Nanobody design against a Nocardioides transcriptional regulator domain-containing protein

The target was a transcriptional regulator domain-containing protein from unclassified Nocardioides.

Target sequence: MQDVRLDPDTRRTWRGSEEIVLSHKEFELVYALMCRAGDIVSRDELMRDVWQTTFWTSSKTIDVHLGWVRRKLGDDSRHPRLITTIRGHGLRFETEDQTS

Starting nanobody, numbered sequentially: QVQLVESGGGLVQAGGSLRLSCAASGSDSKIYRSGWYRQAPGKQRELVAAIYRDGSTKYADSVKGRFTISRDNAKNTVYLQMNSLKPGDTAVYYCNLLAQYKGILELYWGQGTQVTVSS

Here is the predicted structure of the unmutated complex.
């Protein structure tokens, strides 16, 4: 099972026993995805829920933050993944470790 | 530490009904999201139904109108009422909770309960 743990009151994050320092938007991205774990969350939903905007000039805002989150949490698309990109549909926080 | 106890699975004829329950141990846990997932042999695990903290719900298209997710916050229990069951609903059903325990929010899974629908 994924071992990501959050404290939403203090905005602290852990992977296993290691605390991971996330920016405000990185935390909100993880939180939004984790609240819908196993479900595909569209980029439109994430822009609305995390960035509070229906106007977006580029979907790259989410992808940049996703890249930072993946690096900080040790997620890699070639190994078990925490957050999977579903092309054309959105992002999914995985409920199980994925073995490639 | 939160532990989940699933119950209510079994063998049922097509057209029948089952009610799944998922009770969270730990009287001071706070549930942020509850869901039921299912996995048939050789298939990926899929979301069946979810209920969020604000009470809103989501259902897979294949179960919409037949299944109802609900919760009892006083008992820390989540239910899945499954009506008009079809052989295609045969799967292991898993309860999943996003729960806060002693300030820490994390995902918890049940061990799964088998639902088998005979024609």
């Amino acid at each position: 099972m994924q071992d990501v743990r959050l404290d939403p009151d203090t905005r602290r994050t852990w992977r296993g026993s290691e605390e991971i320092v996330l920016s405000h938007k990185e935390f909100e991205l993880v939180y939004a995805l984790m609240c819908r774990a196993g479900d595909i969350v569209s980029r439109d939903e994430l822009m609305r829920d995390v960035w509070q905007t229906t106007f977006w000039t580029s979907s790259k805002t989410i992808d940049v933050h996703l890249g930072w989150v993946r690096r900080k949490l040790g997620d890699d698309s070639r190994h078990p993944r925490l957050i999977t990109t579903i092309r054309g549909h959105g992002l999914r926080f995985e409920t199980e470790d994925q073995t490639s | 530490q939160v532990q989940l106890v699933e119950s209510g699975g079994g063998l049922v004829q097509a057209g029948g009904s089952l009610r799944l329950s998922c009770a969270a141990s730990g009287s001071d846990s706070k549930i942020y999201r509850s869901g039921w997932y299912r996995q048939a042999p050789g298939k990926q695990r899929e979301l069946v139904a979810a209920i969020y903290r604000d009470g809103s719900t989501k259902y897979a298209d294949s179960v919409k109108g037949r299944f109802t997710i609900s919760r009892d916050n006083a008992k820390n229990t989540v239910y899945l009422q499954m009506n008009s069951l079809k052989p295609g609903d045969t799967a292991v059903y898993y309860c999943n909770l996003l729960a806060q325990y002693k300030g820490i929010l994390e995902l918890y899974w049940g061990q799964g309960t088998q639902v088998t629908v005979s024609s």

All structures and binding effects described here were computed, not measured in experiments.

Round 1 made two changes in the nanobody's CDR3 loop, Ile104Phe and Leu107Val. Ile104 had rested against target Arg5, Asp7 and Trp14, and Leu107 against target Met1. Predicted binding was far weaker, and the starting design remained the template. No reliable complex emerged, perhaps because the ring was too bulky or the valine too short.

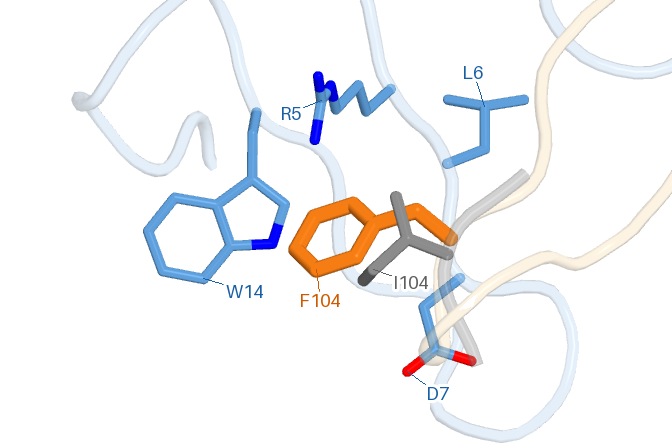
Ile104Phe, with the old side chain gray, the new one orange, and target Arg5, Leu6, Asp7 and Trp14 blue. These views use one predicted model apiece and draw its polar contacts as dashes; the description keeps to bonds found in a majority of the models.

Round 2 paired Arg33Asn in CDR1 with Leu105Met in CDR3. Arg33 had hydrogen-bonded to the backbone of target Ala37, while Leu105 touched target Leu6 and Tyr31 and shared a backbone hydrogen bond with Leu6. The variant ranked better and became the template. Asn33 lay against target Cys35 and bonded to its backbone, Met105 kept its backbone bond and touched target Pro8 and Tyr31, and binder Leu107 reached target Gln2. A compact amide may suit that exposed backbone near Cys35, though neither change was tested alone.

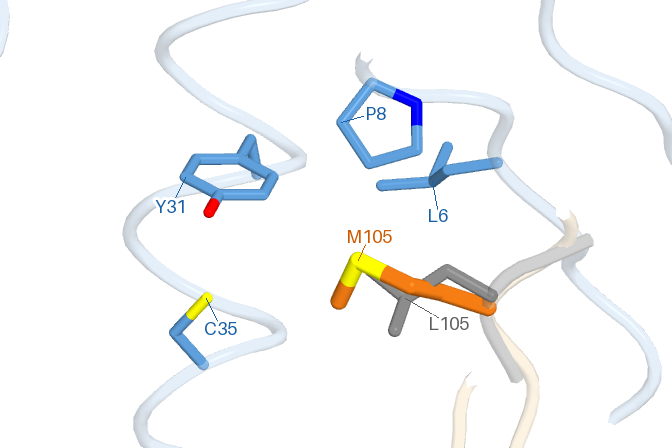
Leu105Met beside target Leu6, Pro8, Tyr31 and Cys35.

Round 3 tried Asn33Glu, at the contact with target Cys35, and Ser56Gly in CDR2, where serine had grazed target Arg36. This was a far poorer predicted binder and was dropped. Its placement was uncertain; glutamate's inability to donate a hydrogen bond may have contributed.

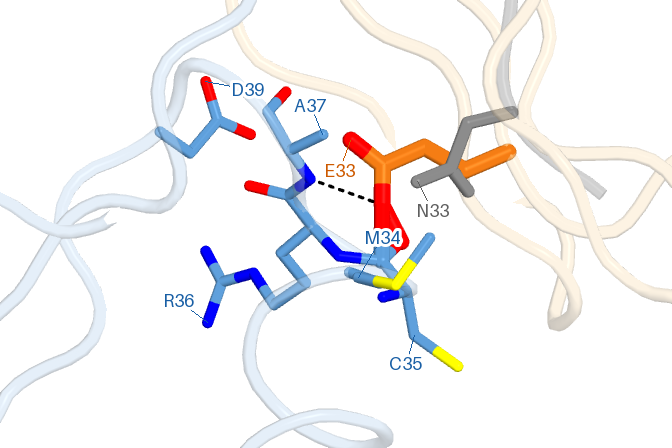
Asn33Glu near target Met34, Cys35, Arg36 and Asp39.

Round 4 combined Tyr52Ser in CDR2 with Leu107Arg. Tyr52 had lain against target Arg36 and Asp39, and Leu107 against target Gln2, Phe93 and Thr95. The pair ranked far worse and left the template unchanged. No convincing binding mode appeared, plausibly owing to the lost ring or the new charge beside Phe93.

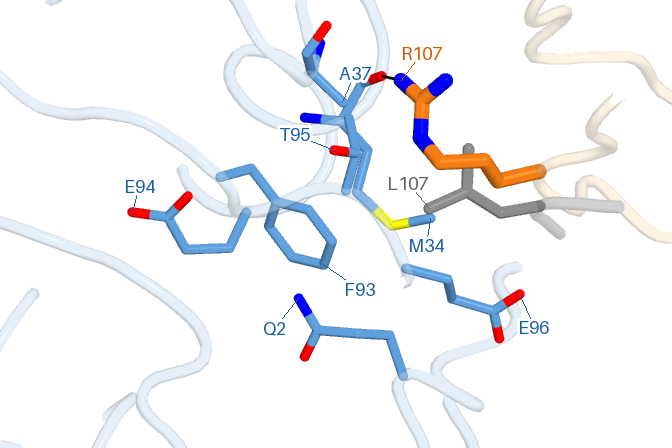
Leu107Arg among target Gln2, Met34, Phe93 and Thr95.

Round 5 introduced Asn96Ser and Gly103Arg in CDR3. Asn96 had touched target Thr95, while Gly103 only skimmed target Leu6, Asp7 and Pro8. Predicted binding was weaker, so the template stood. Arg103 formed a salt bridge with target Asp7, but Ser96 had no steady partner and binder Ile104 lost touch with Asp7. Those losses may have outweighed the bridge.

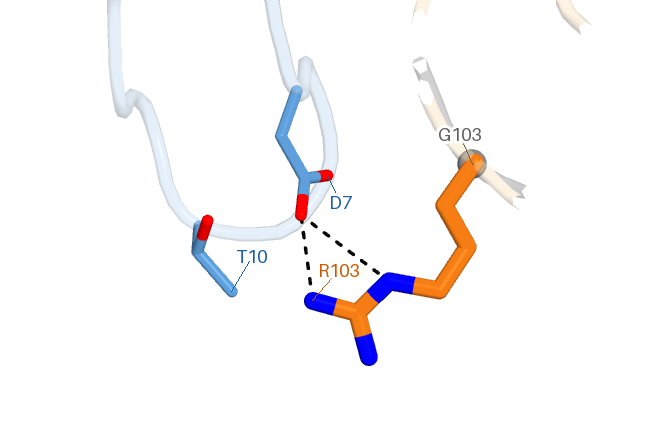
Gly103Arg with target Asp7 and Thr10.

Round 6 tested Asn33Ala and, in CDR3, Glu106Val, replacing residues that met target Cys35 and Arg5, respectively. The design ranked far worse and was set aside. It could not be placed reliably, possibly because both new side chains lacked the polar groups suited to those partners.

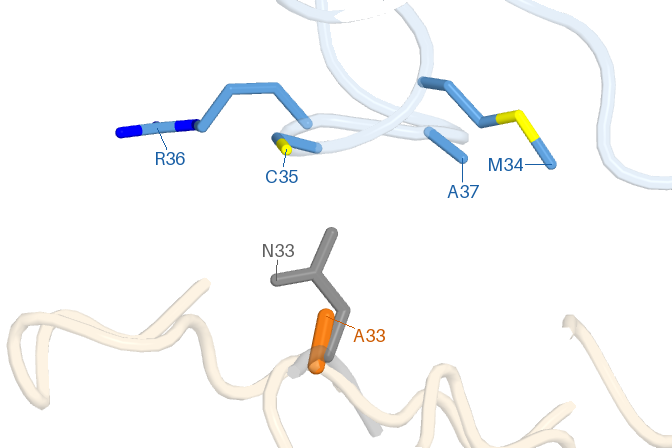
Asn33Ala overlaid on the template's pose, near target Met34, Cys35, Arg36 and Ala37.

Round 7 joined Gly103Arg to Met105Leu. Gly103 had made only glancing contact around target Asp7, and Met105's side chain had met target Pro8 and Tyr31. The result was a better predicted binder and became the template. Arg103 lay against Asp7 in a salt bridge, while Leu105 kept methionine's contacts and regained packing with target Leu6. Either could have helped, and the comparison suggested that Asn96Ser had been the liability in round 5.

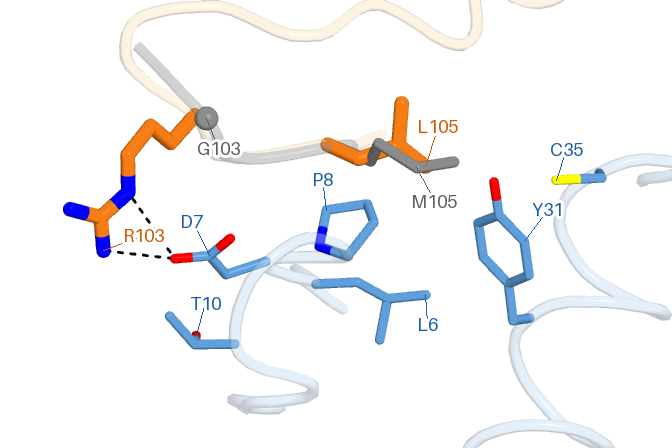
Met105Leu and Gly103Arg with target Leu6, Asp7, Pro8 and Tyr31.

Round 8 made the changes Asn33Thr and Gln100His. Asn33 had bonded to the backbone of target Cys35, and Gln100 in CDR3 had brushed target Pro8. Predicted binding was far weaker, and neither change was kept. Thr33 retained the bond and packed against Cys35, His100 settled against Pro8, and binder Leu107 lost target Phe93. These shifts did not readily explain so large a drop.

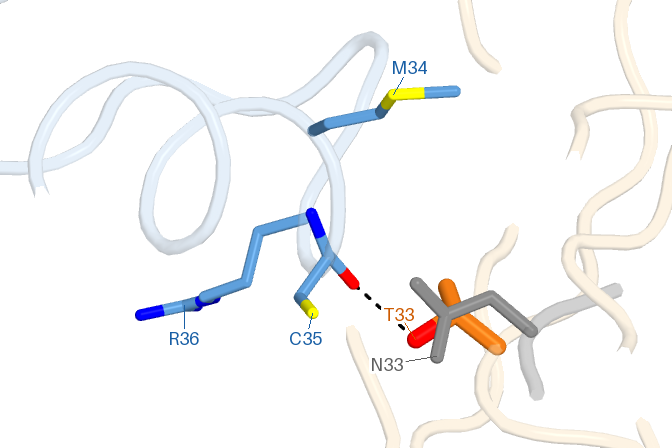
Asn33Thr beside target Met34, Cys35 and Arg36.

Round 9 brought together Lys58Asn in CDR2 and Arg103Gly. The old residues had formed salt bridges with target Asp39 and Asp7, respectively. The variant ranked worse and was discarded. Both replacements hardly reached the target, and binder Arg53 lost a hydrogen bond to target Tyr31. The missing charge pairs were a likely cause.

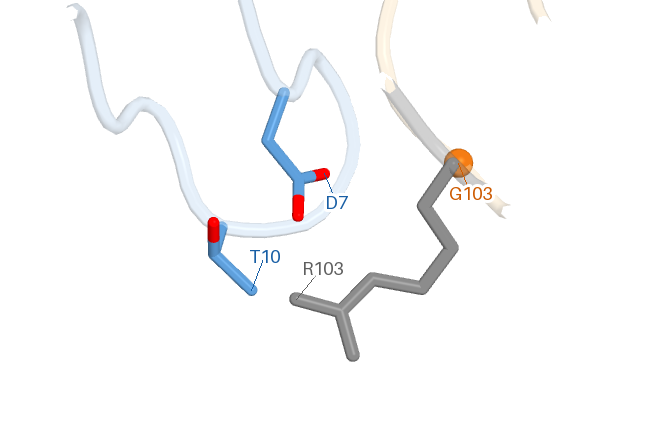
Arg103Gly with target Asp7 and Thr10.

Round 10 coupled Tyr52Ser with Arg103Lys. Tyr52 had covered target Arg36 and Asp39, hydrogen-bonding to the latter, and Arg103 had paired with target Asp7. This made a far poorer predicted binder, and the template stayed. No dependable complex was found. Since lysine preserved the charge, suspicion fell mainly on the lost tyrosine.

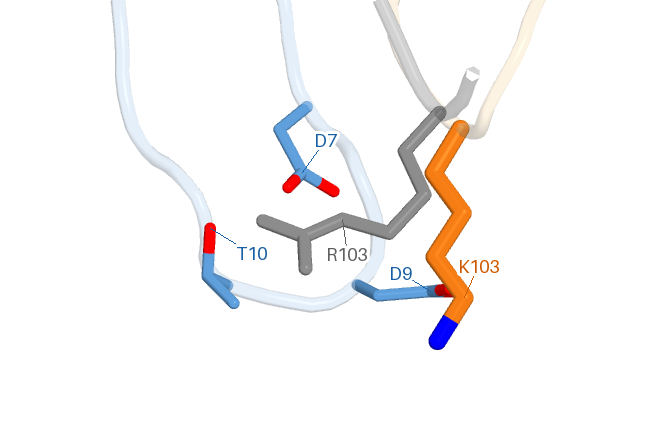
Arg103Lys near target Asp7, Asp9 and Thr10.

Round 11 tested Tyr52Val alone, at the same contact with target Arg36 and Asp39. It ranked far worse and was not adopted. The nanobody had no well-defined position, suggesting that a small hydrophobic group could not replace tyrosine's reach, ring or hydroxyl.

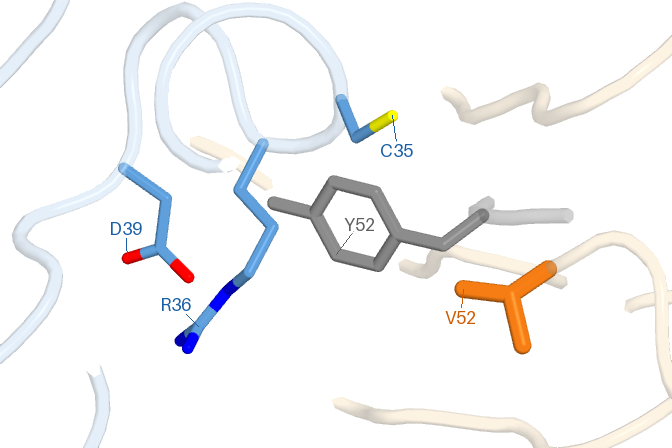
Tyr52Val beside target Cys35, Arg36 and Asp39.

Round 12 altered CDR3 with Leu98Phe and Glu106Gln. Leu98 had touched target Met34, and Glu106 target Arg5. Predicted binding was weaker than for the template, which was retained. Phe98 met target Met34 and Cys35 and Gln106 stayed against Arg5, but binder Leu107 lost target Phe93. Crowding by the ring or the loss of charge beside Arg5 may have been responsible.

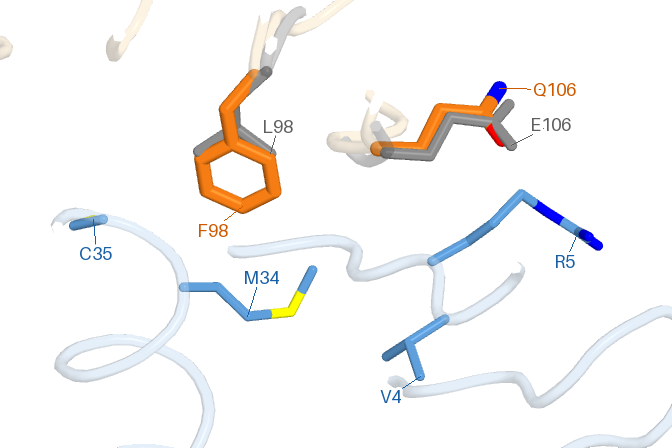
Leu98Phe and Glu106Gln with target Val4, Arg5, Met34 and Cys35.

Round 13 tried Lys58Arg and Gln100Phe. Lys58 had bridged to target Asp39, while Gln100 scarcely met target Pro8. The combination ranked far worse and was dropped. With no trustworthy complex, contacts offered no explanation, though both replacements were bulkier.

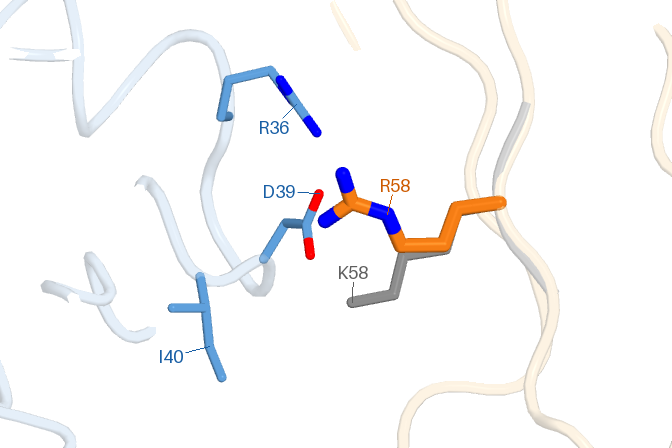
Lys58Arg overlaid on the template's pose, near target Arg36, Asp39 and Ile40.

Round 14 made the single change Leu105Glu, where leucine had nestled among target Leu6, Pro8 and Tyr31. Predicted binding was far weaker, so leucine stayed. The variant found no clear binding mode, probably because burying a charge in this hydrophobic patch was costly.

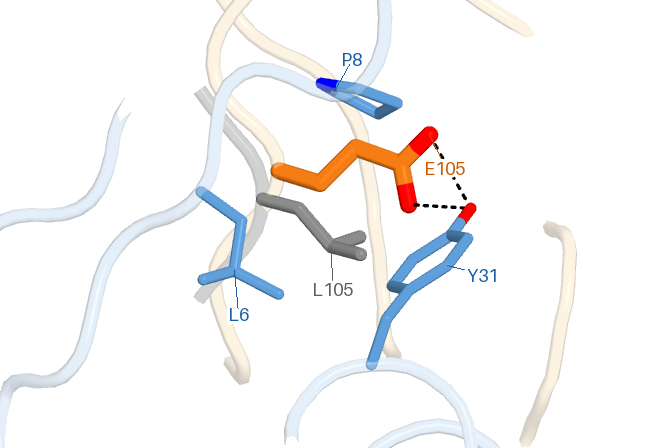
Leu105Glu among target Leu6, Pro8 and Tyr31.

Round 15 combined Leu105Val, in that same patch, with Glu106Asp, at the contact with target Arg5. The design was a far poorer predicted binder and was not kept. Its position was unresolved. Both changes preserved chemical character but shortened the side chain, so reach may have mattered at one or both sites.

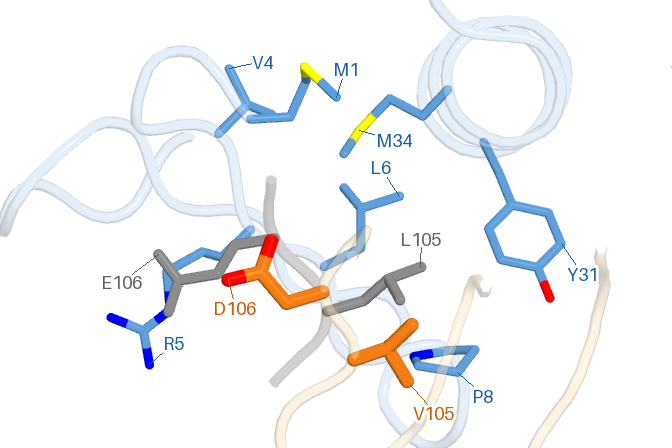
Leu105Val and Glu106Asp with target Arg5, Leu6, Pro8 and Tyr31.

Round 16 tested Leu107Phe alone, where leucine had touched target Gln2, Phe93 and Thr95. Predicted binding was stronger, and the variant became the template. Phe107 kept those partners and added target Met34 and Ala37, apparently filling a largely hydrophobic hollow more completely. New hydrogen bonds linked binder Asn33 and Tyr52 to the backbones of target Met34 and Ala37, respectively, and binder Ser56 to target Arg36.

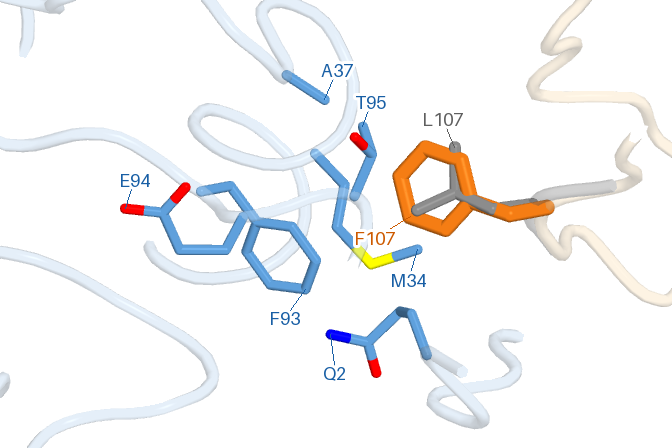
Leu107Phe among target Gln2, Met34, Ala37, Phe93 and Thr95.

This design, carrying Arg33Asn, Gly103Arg and Leu107Phe, was the best overall. It ranked far better than the start and had a confidently predicted interface.

Final sequence: QVQLVESGGGLVQAGGSLRLSCAASGSDSKIYNSGWYRQAPGKQRELVAAIYRDGSTKYADSVKGRFTISRDNAKNTVYLQMNSLKPGDTAVYYCNLLAQYKRILEFYWGQGTQVTVSS

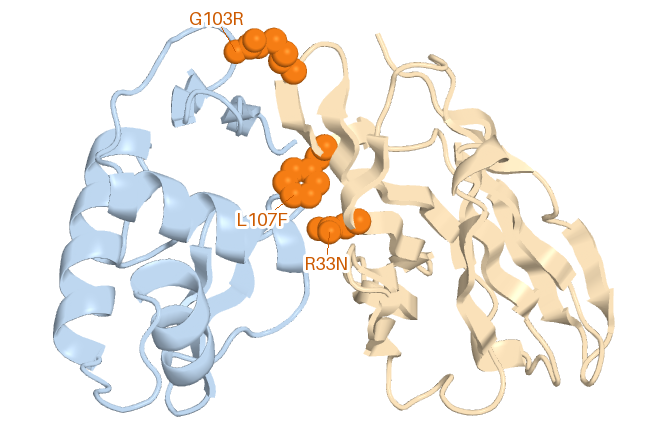
The final complex, with the target pale blue, the binder pale orange and side chains that differ from the start as orange spheres.

The predictions favored a binder with hydrophobic CDR3 anchors: leucine at 105 against target Leu6, Pro8 and Tyr31, and phenylalanine at 107 against target Met34, Ala37 and Phe93, supported by binder Leu98 and Ile104. They also favored tyrosine at 52 over target Arg36 and Asp39. On the less direct evidence of paired changes, they preferred binder Asn33 against the backbone of target Cys35, retention of binder Asn96, and complementary charges, with binder Lys58, Arg103 and Glu106 facing target Asp39, Asp7 and Arg5. The clearest things to avoid were a small residue at binder position 52 and an acidic one at 105. Designs that replaced Asn33, shortened 105 and 106, or put valine or arginine at 107 also ranked far worse, although those changes were never isolated.